The binding site on the bacterial UPF0303 protein FAES_1680 poses a problem of mixed chemistry. A tryptophan and several aliphatic side chains lie among basic, acidic and neutral polar groups, so a binder has to cover nonpolar surface without burying charges unpaired.

The target sequence is: MNSSIDRDLAQIAHQEAQLQFDTFDADTAWQLGTLLKEAVAARHKAVSIEIRLVGQPLFFYAMPGTTPDNDDWIRRKRNVVERFHRSSYAMGLELARKQTSLDDKWGLPVRDYAPHGGSFPIWLRGTFVGTITISGLPQREDHSIVVAVLADWLNKPLAQLALTEAV

The starting design, a 72-residue minibinder, is: MKIDISKFNPEQKDLGDRLVVALEKGKWDSFEELLERFFFSAAKTGLGEELGLDPDNTDQLVAFVRERKRQR

The predicted pose of the binder on its target:
């Protein structure tokens, strides 16, 4: 268990370091959001998708079959990334490894923070500017779809960035 | 898989019932959050060692929740 978590944390740190933008605007958000929707639809599944700069939503799409509950999960996942500038999956794995919670460690209430995979930081030339978040699939799958779409967009080799399958 | 529900405390029984609902509705975010709470509770009472579940094995966890439903 812990060796699997350590391997995943190392790989996610690599993802976060490599998947950074030189440019990012509303047209970028539109295209990425559309690619995320298409990637999930190709799996015959559904998520809600948000791309948001700090203070400004740029893209939101609720695929058929999602509900307002997915919107709330997006907000809670986003809040983790905005607070820690780390993907929500990395934060969740780190907390599991340390056997603690955001509430216990920082007094951050469960109602507003979900350290669960699916939200990923947008870094623009080394500056945190926003988040890409999806909700609707198991958290490892949510996280991995975002990473796969980003890797393709940024011309990074997915095989070097992807999480391995659990053993 | 053998599950002795009589060893669950009230919190664990409630989480188990909620896990069944989340799984039936396909609410994966809720399901995974409820599993984390269940494992945390089970660790405090020693139940986690008895169950032998791998938190990273989704198929095993789904099977566990389905067996719990059958034994309710």
């Amino acid at each position: 268990m812990n060796s699997s978590i350590d391997r995943d944390l190392a790989q996610i740190a690599h993802q976060e370091a490599q998947l950074q933008f030189d440019t990012f605007d509303a047209d970028t958000a539109w295209q990425l959001g559309t690619l995320l929707k298409e990637a999930v639809a190709a799996r015959h599944k559904a998520v809600s998708i948000e791309i948001r700069l700090v203070g400004q939503p740029l893209f939101f799409y609720a695929m058929p079959g999602t509900t307002p509950d997915n919107d709330d999960w997006i907000r809670r996942k986003r809040n983790v990334v905005e607070r820690f500038h780390r993907s929500s999956y990395a934060m969740g794995l780190e907390l599991a490894r340390k056997q603690t919670s955001l509430d216990d460690k920082w007094g951050l209430p469960v109602r507003d923070y979900a350290p669960h995979g699916g939200s990923f930081p947008i870094w623009l030339r080394g500056t945190f500017v926003g988040t890409i978040t999806i909700s609707g699939l198991p958290q490892r799958e949510d996280h991995s779809i975002v990473v796969a779409v980003l890797a393709d967009w940024l011309n990074k080799p997915l095989a070097q960035l992807a999480l391995t399958e659990a053993v | 898989m053998k599950i002795d529900i009589s060893k669950f405390n009230p919190e664990q029984k409630d989480l188990g019932d909620r896990l069944v609902v989340a799984l039936e509705k396909g609410k994966w975010d809720s399901f995974e959050e409820l599993l984390e709470r269940f494992f945390f509770s089970a660790a405090k009472t020693g139940l986690g060692e008895e169950l032998g579940l791998d938190p990273d094995n989704t198929d095993q966890l789904v099977a566990f929740v389905r067996e719990r439903k059958r034994q309710r």

All structures and binding outcomes here are computed predictions, with no affinity measurements behind them.

The starting binder works mainly through helix 2, where Trp28 lies against target Leu137 and Pro138, and Asp29, Glu32, Glu33 and Glu36 present an acidic face. Each variant is made from, and compared with, the best design so far, the incumbent.

Ile5Leu, in a binder loop, leaves predicted binding about the same. Neither isomer keeps a lasting contact with the target, and Ile5 stays.

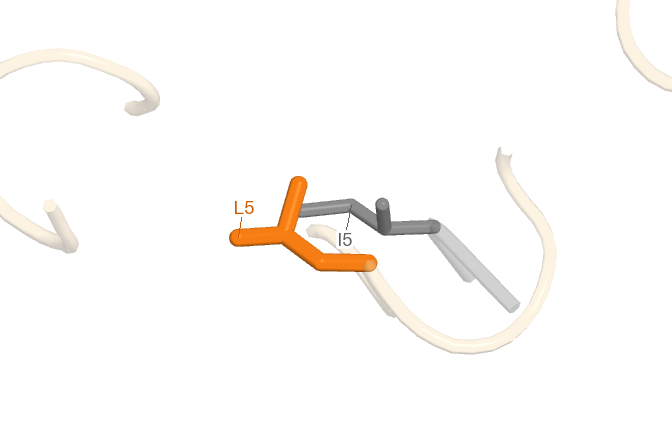
Ile5Leu, with the old side chain gray and the new one orange; target residues, blue in other close-ups, are too distant to be drawn. Dashes in these pictures mark polar contacts in a single prediction; the text follows the consensus of the predictions, so the two can differ.

Glu33Arg, on helix 2, is predicted to weaken binding. The glutamate rests against target Trp73 and His116 and forms a salt bridge with Arg76, whereas the variant cannot be placed reliably. Setting one arginine against another probably turns attraction into repulsion.

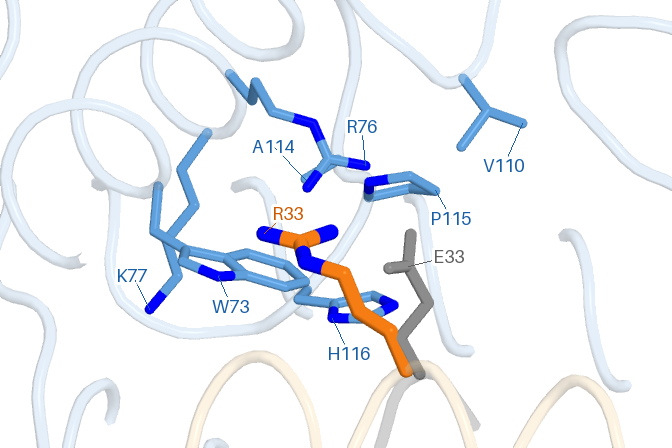
Glu33Arg laid onto the incumbent's pose, near target Trp73, Arg76 and His116.

Asp29Thr is also expected to give a weaker binder. The aspartate lies against target Trp73, pairs with Lys77 and hydrogen-bonds to Ser135; with threonine, the binding mode becomes uncertain. Removing the charge should ease repulsion from target Asp142 nearby, but the partnership with Lys77 seems to be worth more.

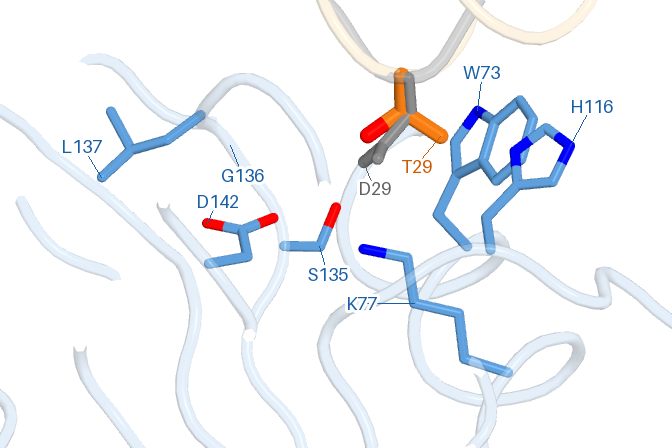
Asp29Thr laid onto the incumbent's pose, among target Trp73, Lys77, Ser135 and Asp142.

With Glu33Leu/Glu36Leu, predicted binding is weaker. Leucines can supply neither the salt bridge from Glu33 to target Arg76 nor the hydrogen bond from Glu36 to target His116, and no dependable complex emerges. The cost cannot be divided between the two substitutions.

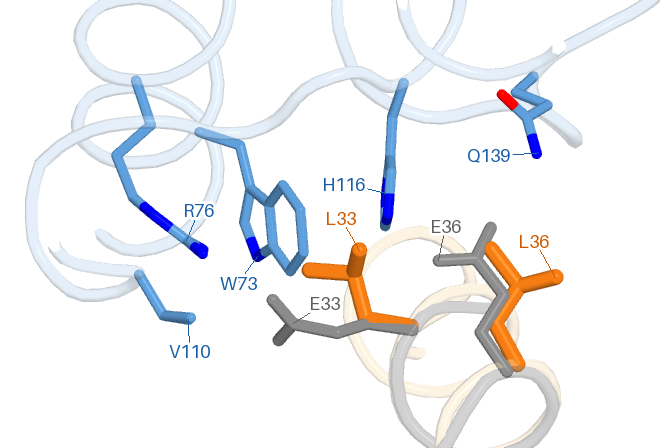
Glu33Leu/Glu36Leu laid onto the incumbent's pose, with target Trp73, Arg76 and His116.

Asp29Met/Glu32Leu is predicted to be damaging. Besides the polar contacts of Asp29, it gives up a hydrogen bond from Glu32 to the backbone of target Gln139, and the binder's placement is unresolved. Hydrophobic bulk appears to be a poor exchange for this pair of carboxylates.

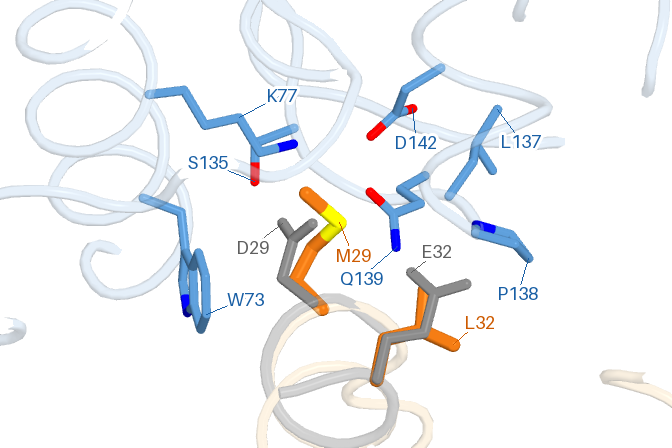
Asp29Met/Glu32Leu laid onto the incumbent's pose, with target Lys77, Ser135, Pro138 and Gln139.

Glu32Asp/Glu33Arg is expected to be a weaker binder. It shortens the acid beside target Gln139 and reverses the charge facing Arg76, leaving no trustworthy pose. Since Glu33Arg is unfavorable alone, this says little about position 32.

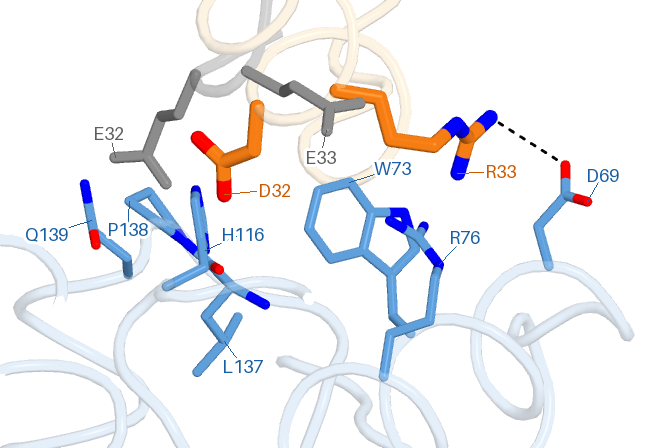
Glu32Asp/Glu33Arg, with target Trp73, Arg76, His116 and Gln139.

Ser30Lys, on helix 2, weakens predicted binding. The serine only grazes target Asp69 and Trp73. A lysine might seem a natural partner for that aspartate, but the complex becomes ill-defined, perhaps because a long cation fits poorly near the target's basic residues.

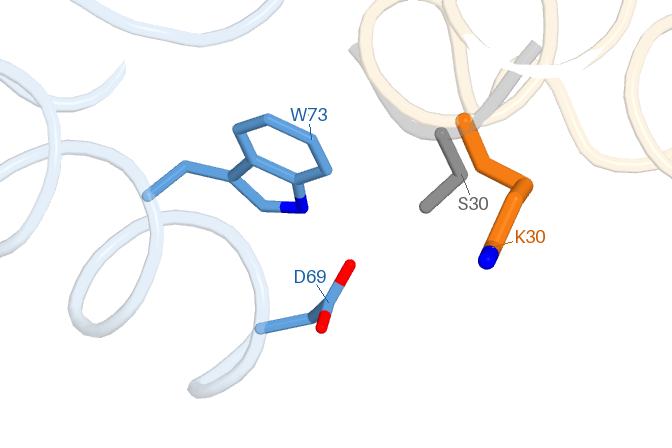
Ser30Lys beside target Asp69 and Trp73.

For Lys27Arg/Asp29Tyr, the prediction is weaker binding. In the incumbent, loop residue Lys27 hydrogen-bonds to target Thr67; the variant is too uncertain to show whether arginine does likewise. The bulky, neutral tyrosine facing target Lys77 is the likelier culprit, although the pair does not isolate it.

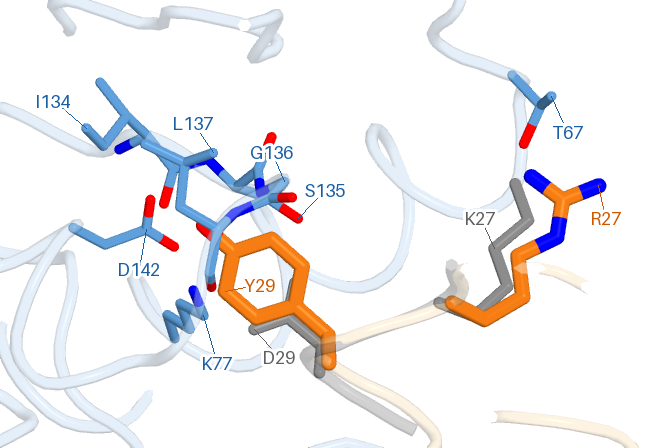
Lys27Arg/Asp29Tyr laid onto the incumbent's pose, with target Thr67, Lys77, Ser135 and Asp142.

Glu32Asp on its own is predicted to strengthen binding greatly, and this variant becomes the incumbent. The aspartate still touches target Gln139 and hydrogen-bonds to its backbone, but leaves Pro138, and the binder shifts. Binder Asp29 gains a hydrogen bond to the backbone of target Gly136, and binder Phe40 reaches target Thr100 and Asp104. In exchange, Lys27 loses its bond to target Thr67 and Glu36 its packing against target His116. Holding the same backbone with one less methylene plausibly lets the whole helix seat better, a benefit hidden earlier in the company of Glu33Arg.

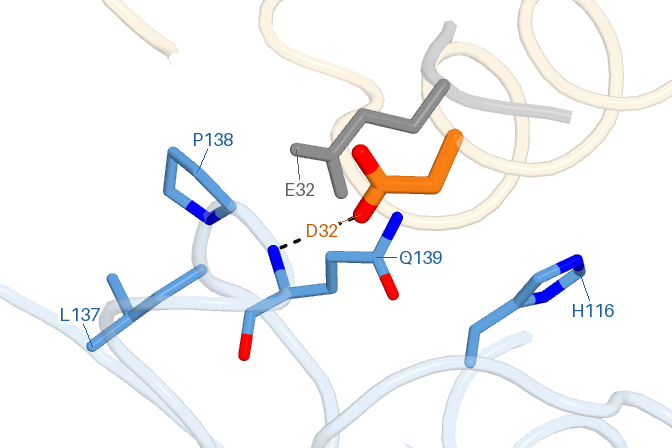
Glu32Asp, with target His116, Leu137, Pro138 and Gln139.

Asp56Thr, in the loop before binder helix 4, makes predicted binding much stronger and is carried forward. The aspartate has a salt bridge to target Arg140, a hydrogen bond to Tyr89 and contact with Leu93, but it sits against the like charge of Asp8. Threonine instead nestles against target Ser4, Ile5 and Asp8, with a backbone hydrogen bond to Arg140. Binder Pro55 and Asn57 lose contacts with target Ala96 and Val167, respectively. Relief of repulsion and the new packing apparently outweigh all these losses.

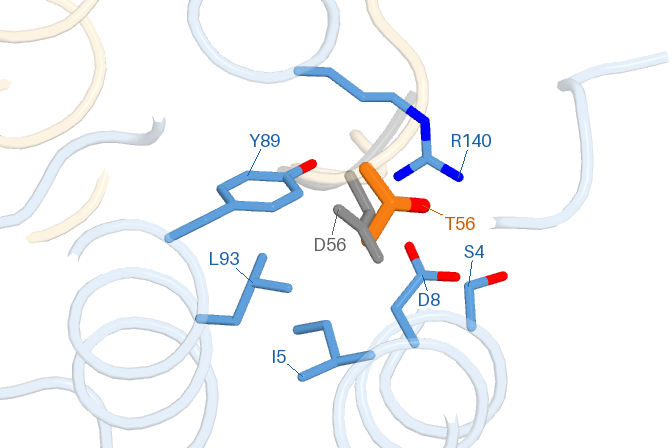
Asp56Thr among target Ser4, Ile5, Asp8, Tyr89 and Arg140.

Glu33Tyr is predicted to be tolerated, with no clear gain, so Glu33 stays. The ring keeps the contacts with target Trp73 and His116 but forfeits the Arg76 salt bridge. New contacts may compensate, including a salt bridge from binder Arg37 to target Asp103. Position 33 thus need not be acidic, at least in this background.

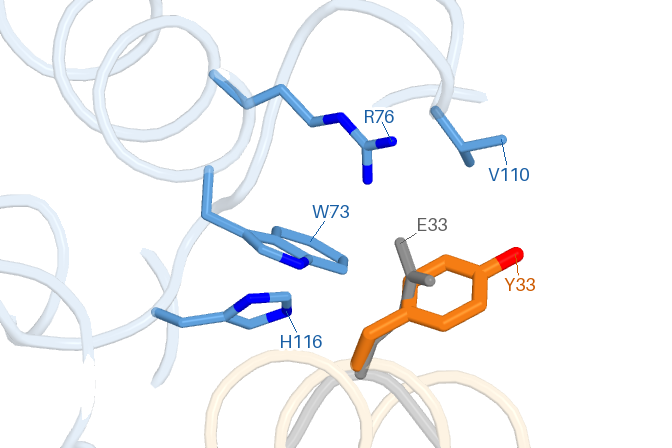
Glu33Tyr, with target Trp73, Arg76, Val110 and His116.

Asp29Leu/Glu36Met is expected to be a far weaker binder. These nonpolar side chains cannot reproduce the bonds from Asp29 to target Lys77, Ser135 and Gly136, or from Glu36 to His116, and no convincing pose remains. Every variant lacking Asp29 has fared badly, though Glu36Met may share the blame here.

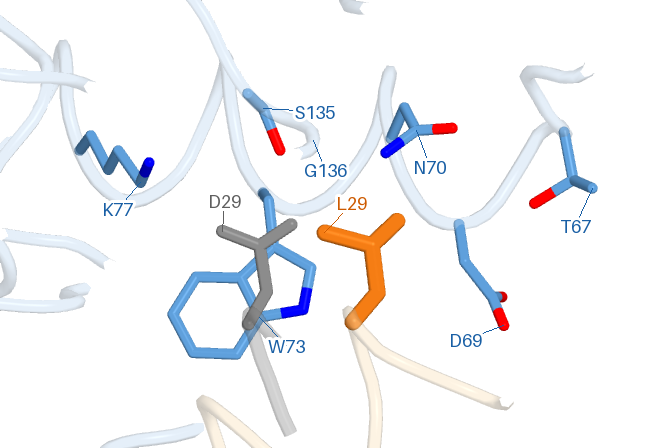
The Asp29Leu substitution, with target Trp73, Lys77, Ser135 and Gly136.

Predicted binding is essentially unchanged by Glu36Asn, which is not kept. Asparagine hydrogen-bonds to the backbone of target Pro115 instead of to His116. That histidine gains contacts with binder Asp29 and Asp32 and loses one with Glu33, suggesting a polar network that can rearrange at little cost.

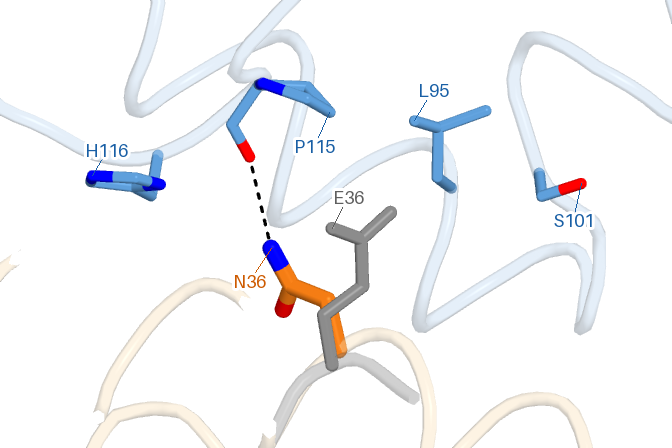
Glu36Asn near target Pro115 and His116.

Leu53Glu, in a binder loop, is predicted to be severely damaging. The leucine merely brushes target Met1, yet with glutamate the binder has no well-defined position on the target. The interface contacts do not explain so large an effect.

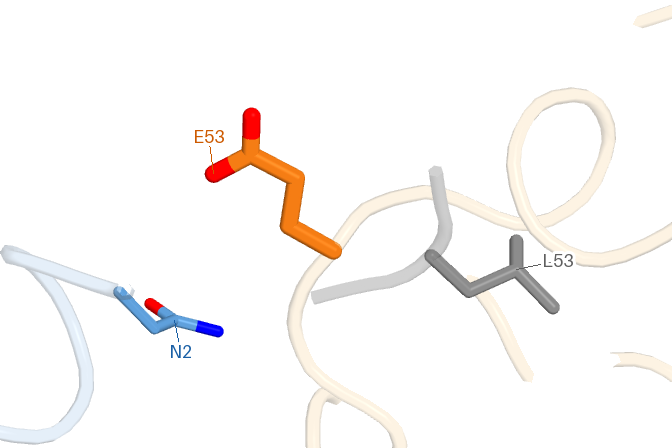
Leu53Glu near target Asn2.

Ser30Lys, now in the background of Asp32 and Thr56, again gives weaker predicted binding. This time the lysine is modelled against target Trp73, which serine scarcely reaches. The added contact brings no benefit, possibly because of crowding or an unpaired positive charge.

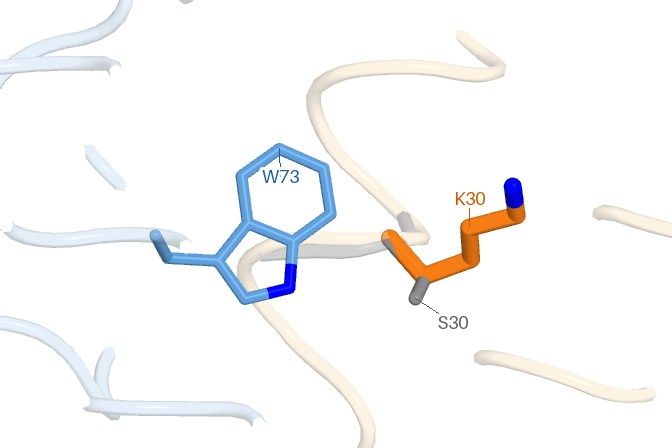
Ser30Lys beside target Trp73.

The loop substitution Pro55Val is predicted to be neutral, and the incumbent stands. Proline touches target Met1 and Ile5, while valine keeps only Ile5, so neither the rigid ring nor the Met1 contact looks essential.

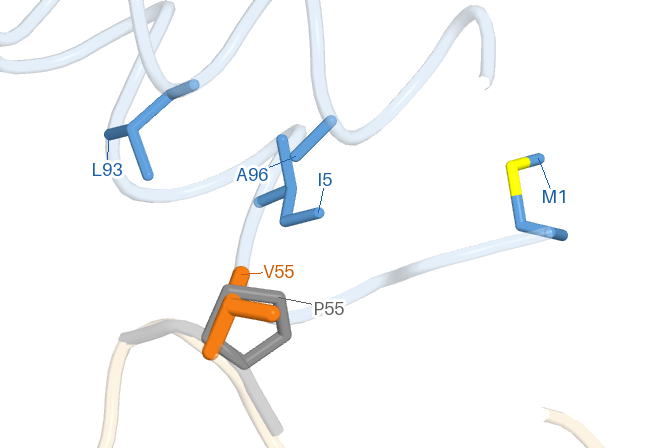
Pro55Val, with target Met1, Ile5, Leu93 and Ala96.

Leu53Lys sharply weakens predicted binding. Again only a glancing contact with target Met1 is at stake, and again the pose becomes unreliable. Since both charges fail, I suspect the leucine supports the binder's own fold or the shape of this loop.

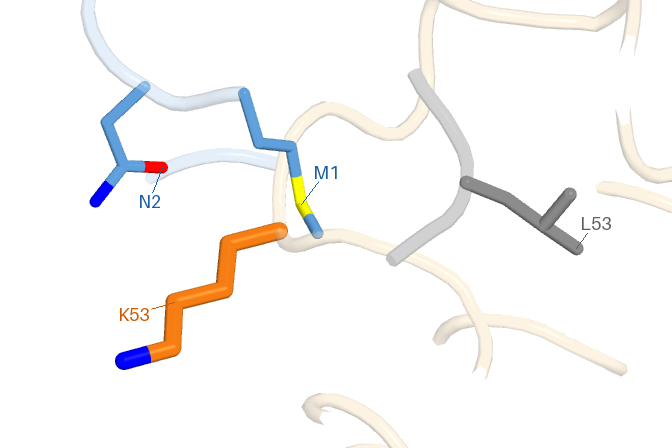
Leu53Lys laid onto the incumbent's pose, near target Met1 and Asn2.

Thr56Asn is expected to produce a weaker binder. Asparagine retains the backbone hydrogen bond to target Arg140 and adds hydrogen bonds to Ser4 and Asp8, but loses threonine's packing against Ser4, Ile5 and Asp8. Neutrality alone therefore seems insufficient: a compact, branched side chain may be worth more than hydrogen bonds that must compete with water.

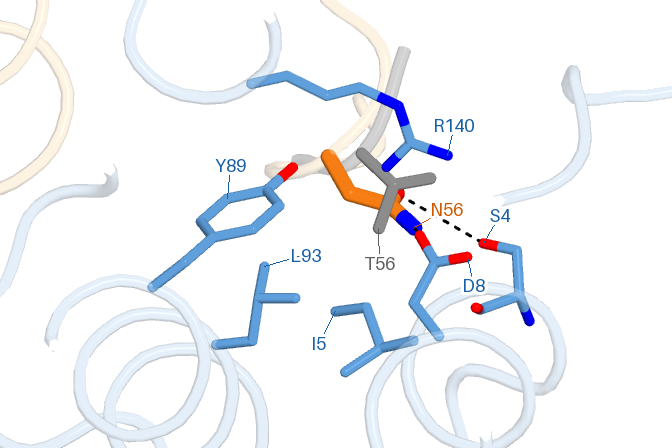
Thr56Asn among target Ser4, Ile5, Asp8 and Arg140.

Phe40Leu/Arg68Phe is predicted to be advantageous, and both substitutions are kept. On helix 2, Leu40 preserves the phenylalanine's contacts with target Gln99 and Thr100 but drops Asp104. Position 68, on helix 4, has no persistent target contact before or after, while Thr58 in that helix now meets target Pro138. The gain could reflect a better fit at 40, an indirect effect from 68, or both.

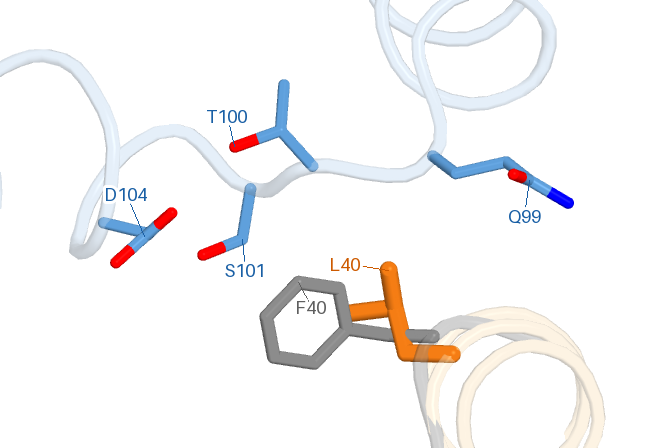
The Phe40Leu substitution, with target Gln99, Thr100, Ser101 and Asp104.

The best design overall carries Glu32Asp/Phe40Leu/Asp56Thr/Arg68Phe. Its interface is confidently modelled, and it is expected to bind far more strongly than the starting design.

Its sequence is: MKIDISKFNPEQKDLGDRLVVALEKGKWDSFDELLERFFLSAAKTGLGEELGLDPTNTDQLVAFVREFKRQR

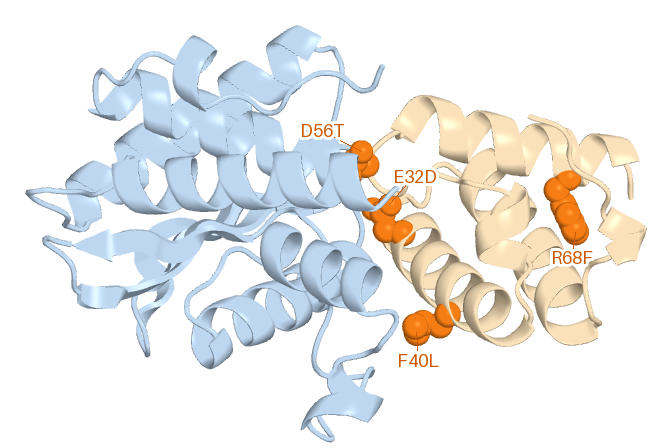
The whole final complex, with the target pale blue, the binder pale orange and the side chains that differ from the start as orange spheres.

For this target, the predictions favor a binder helix with two short acids: Asp29, engaging target Lys77, Ser135 and Gly136, and Asp32, holding the backbone of target Gln139. Beside them, Trp28, which was never varied, covers target Gly136 to Pro138. Binder position 33 accepts glutamate or tyrosine against target Trp73 and His116, and position 36 accepts glutamate or asparagine as a hydrogen-bonding partner. Leucine at 40 suits target Gln99 and Thr100, at least when accompanied by Phe68.

In the binder loop that meets the target's N-terminal helix, they favor threonine at 56 over aspartate or asparagine, with proline or valine at 55 and leucine retained at 53. They argue against replacing Asp29 with threonine or a bulky uncharged residue, against lysine at 30 or arginine at 33, and against a charge of either sign at 53.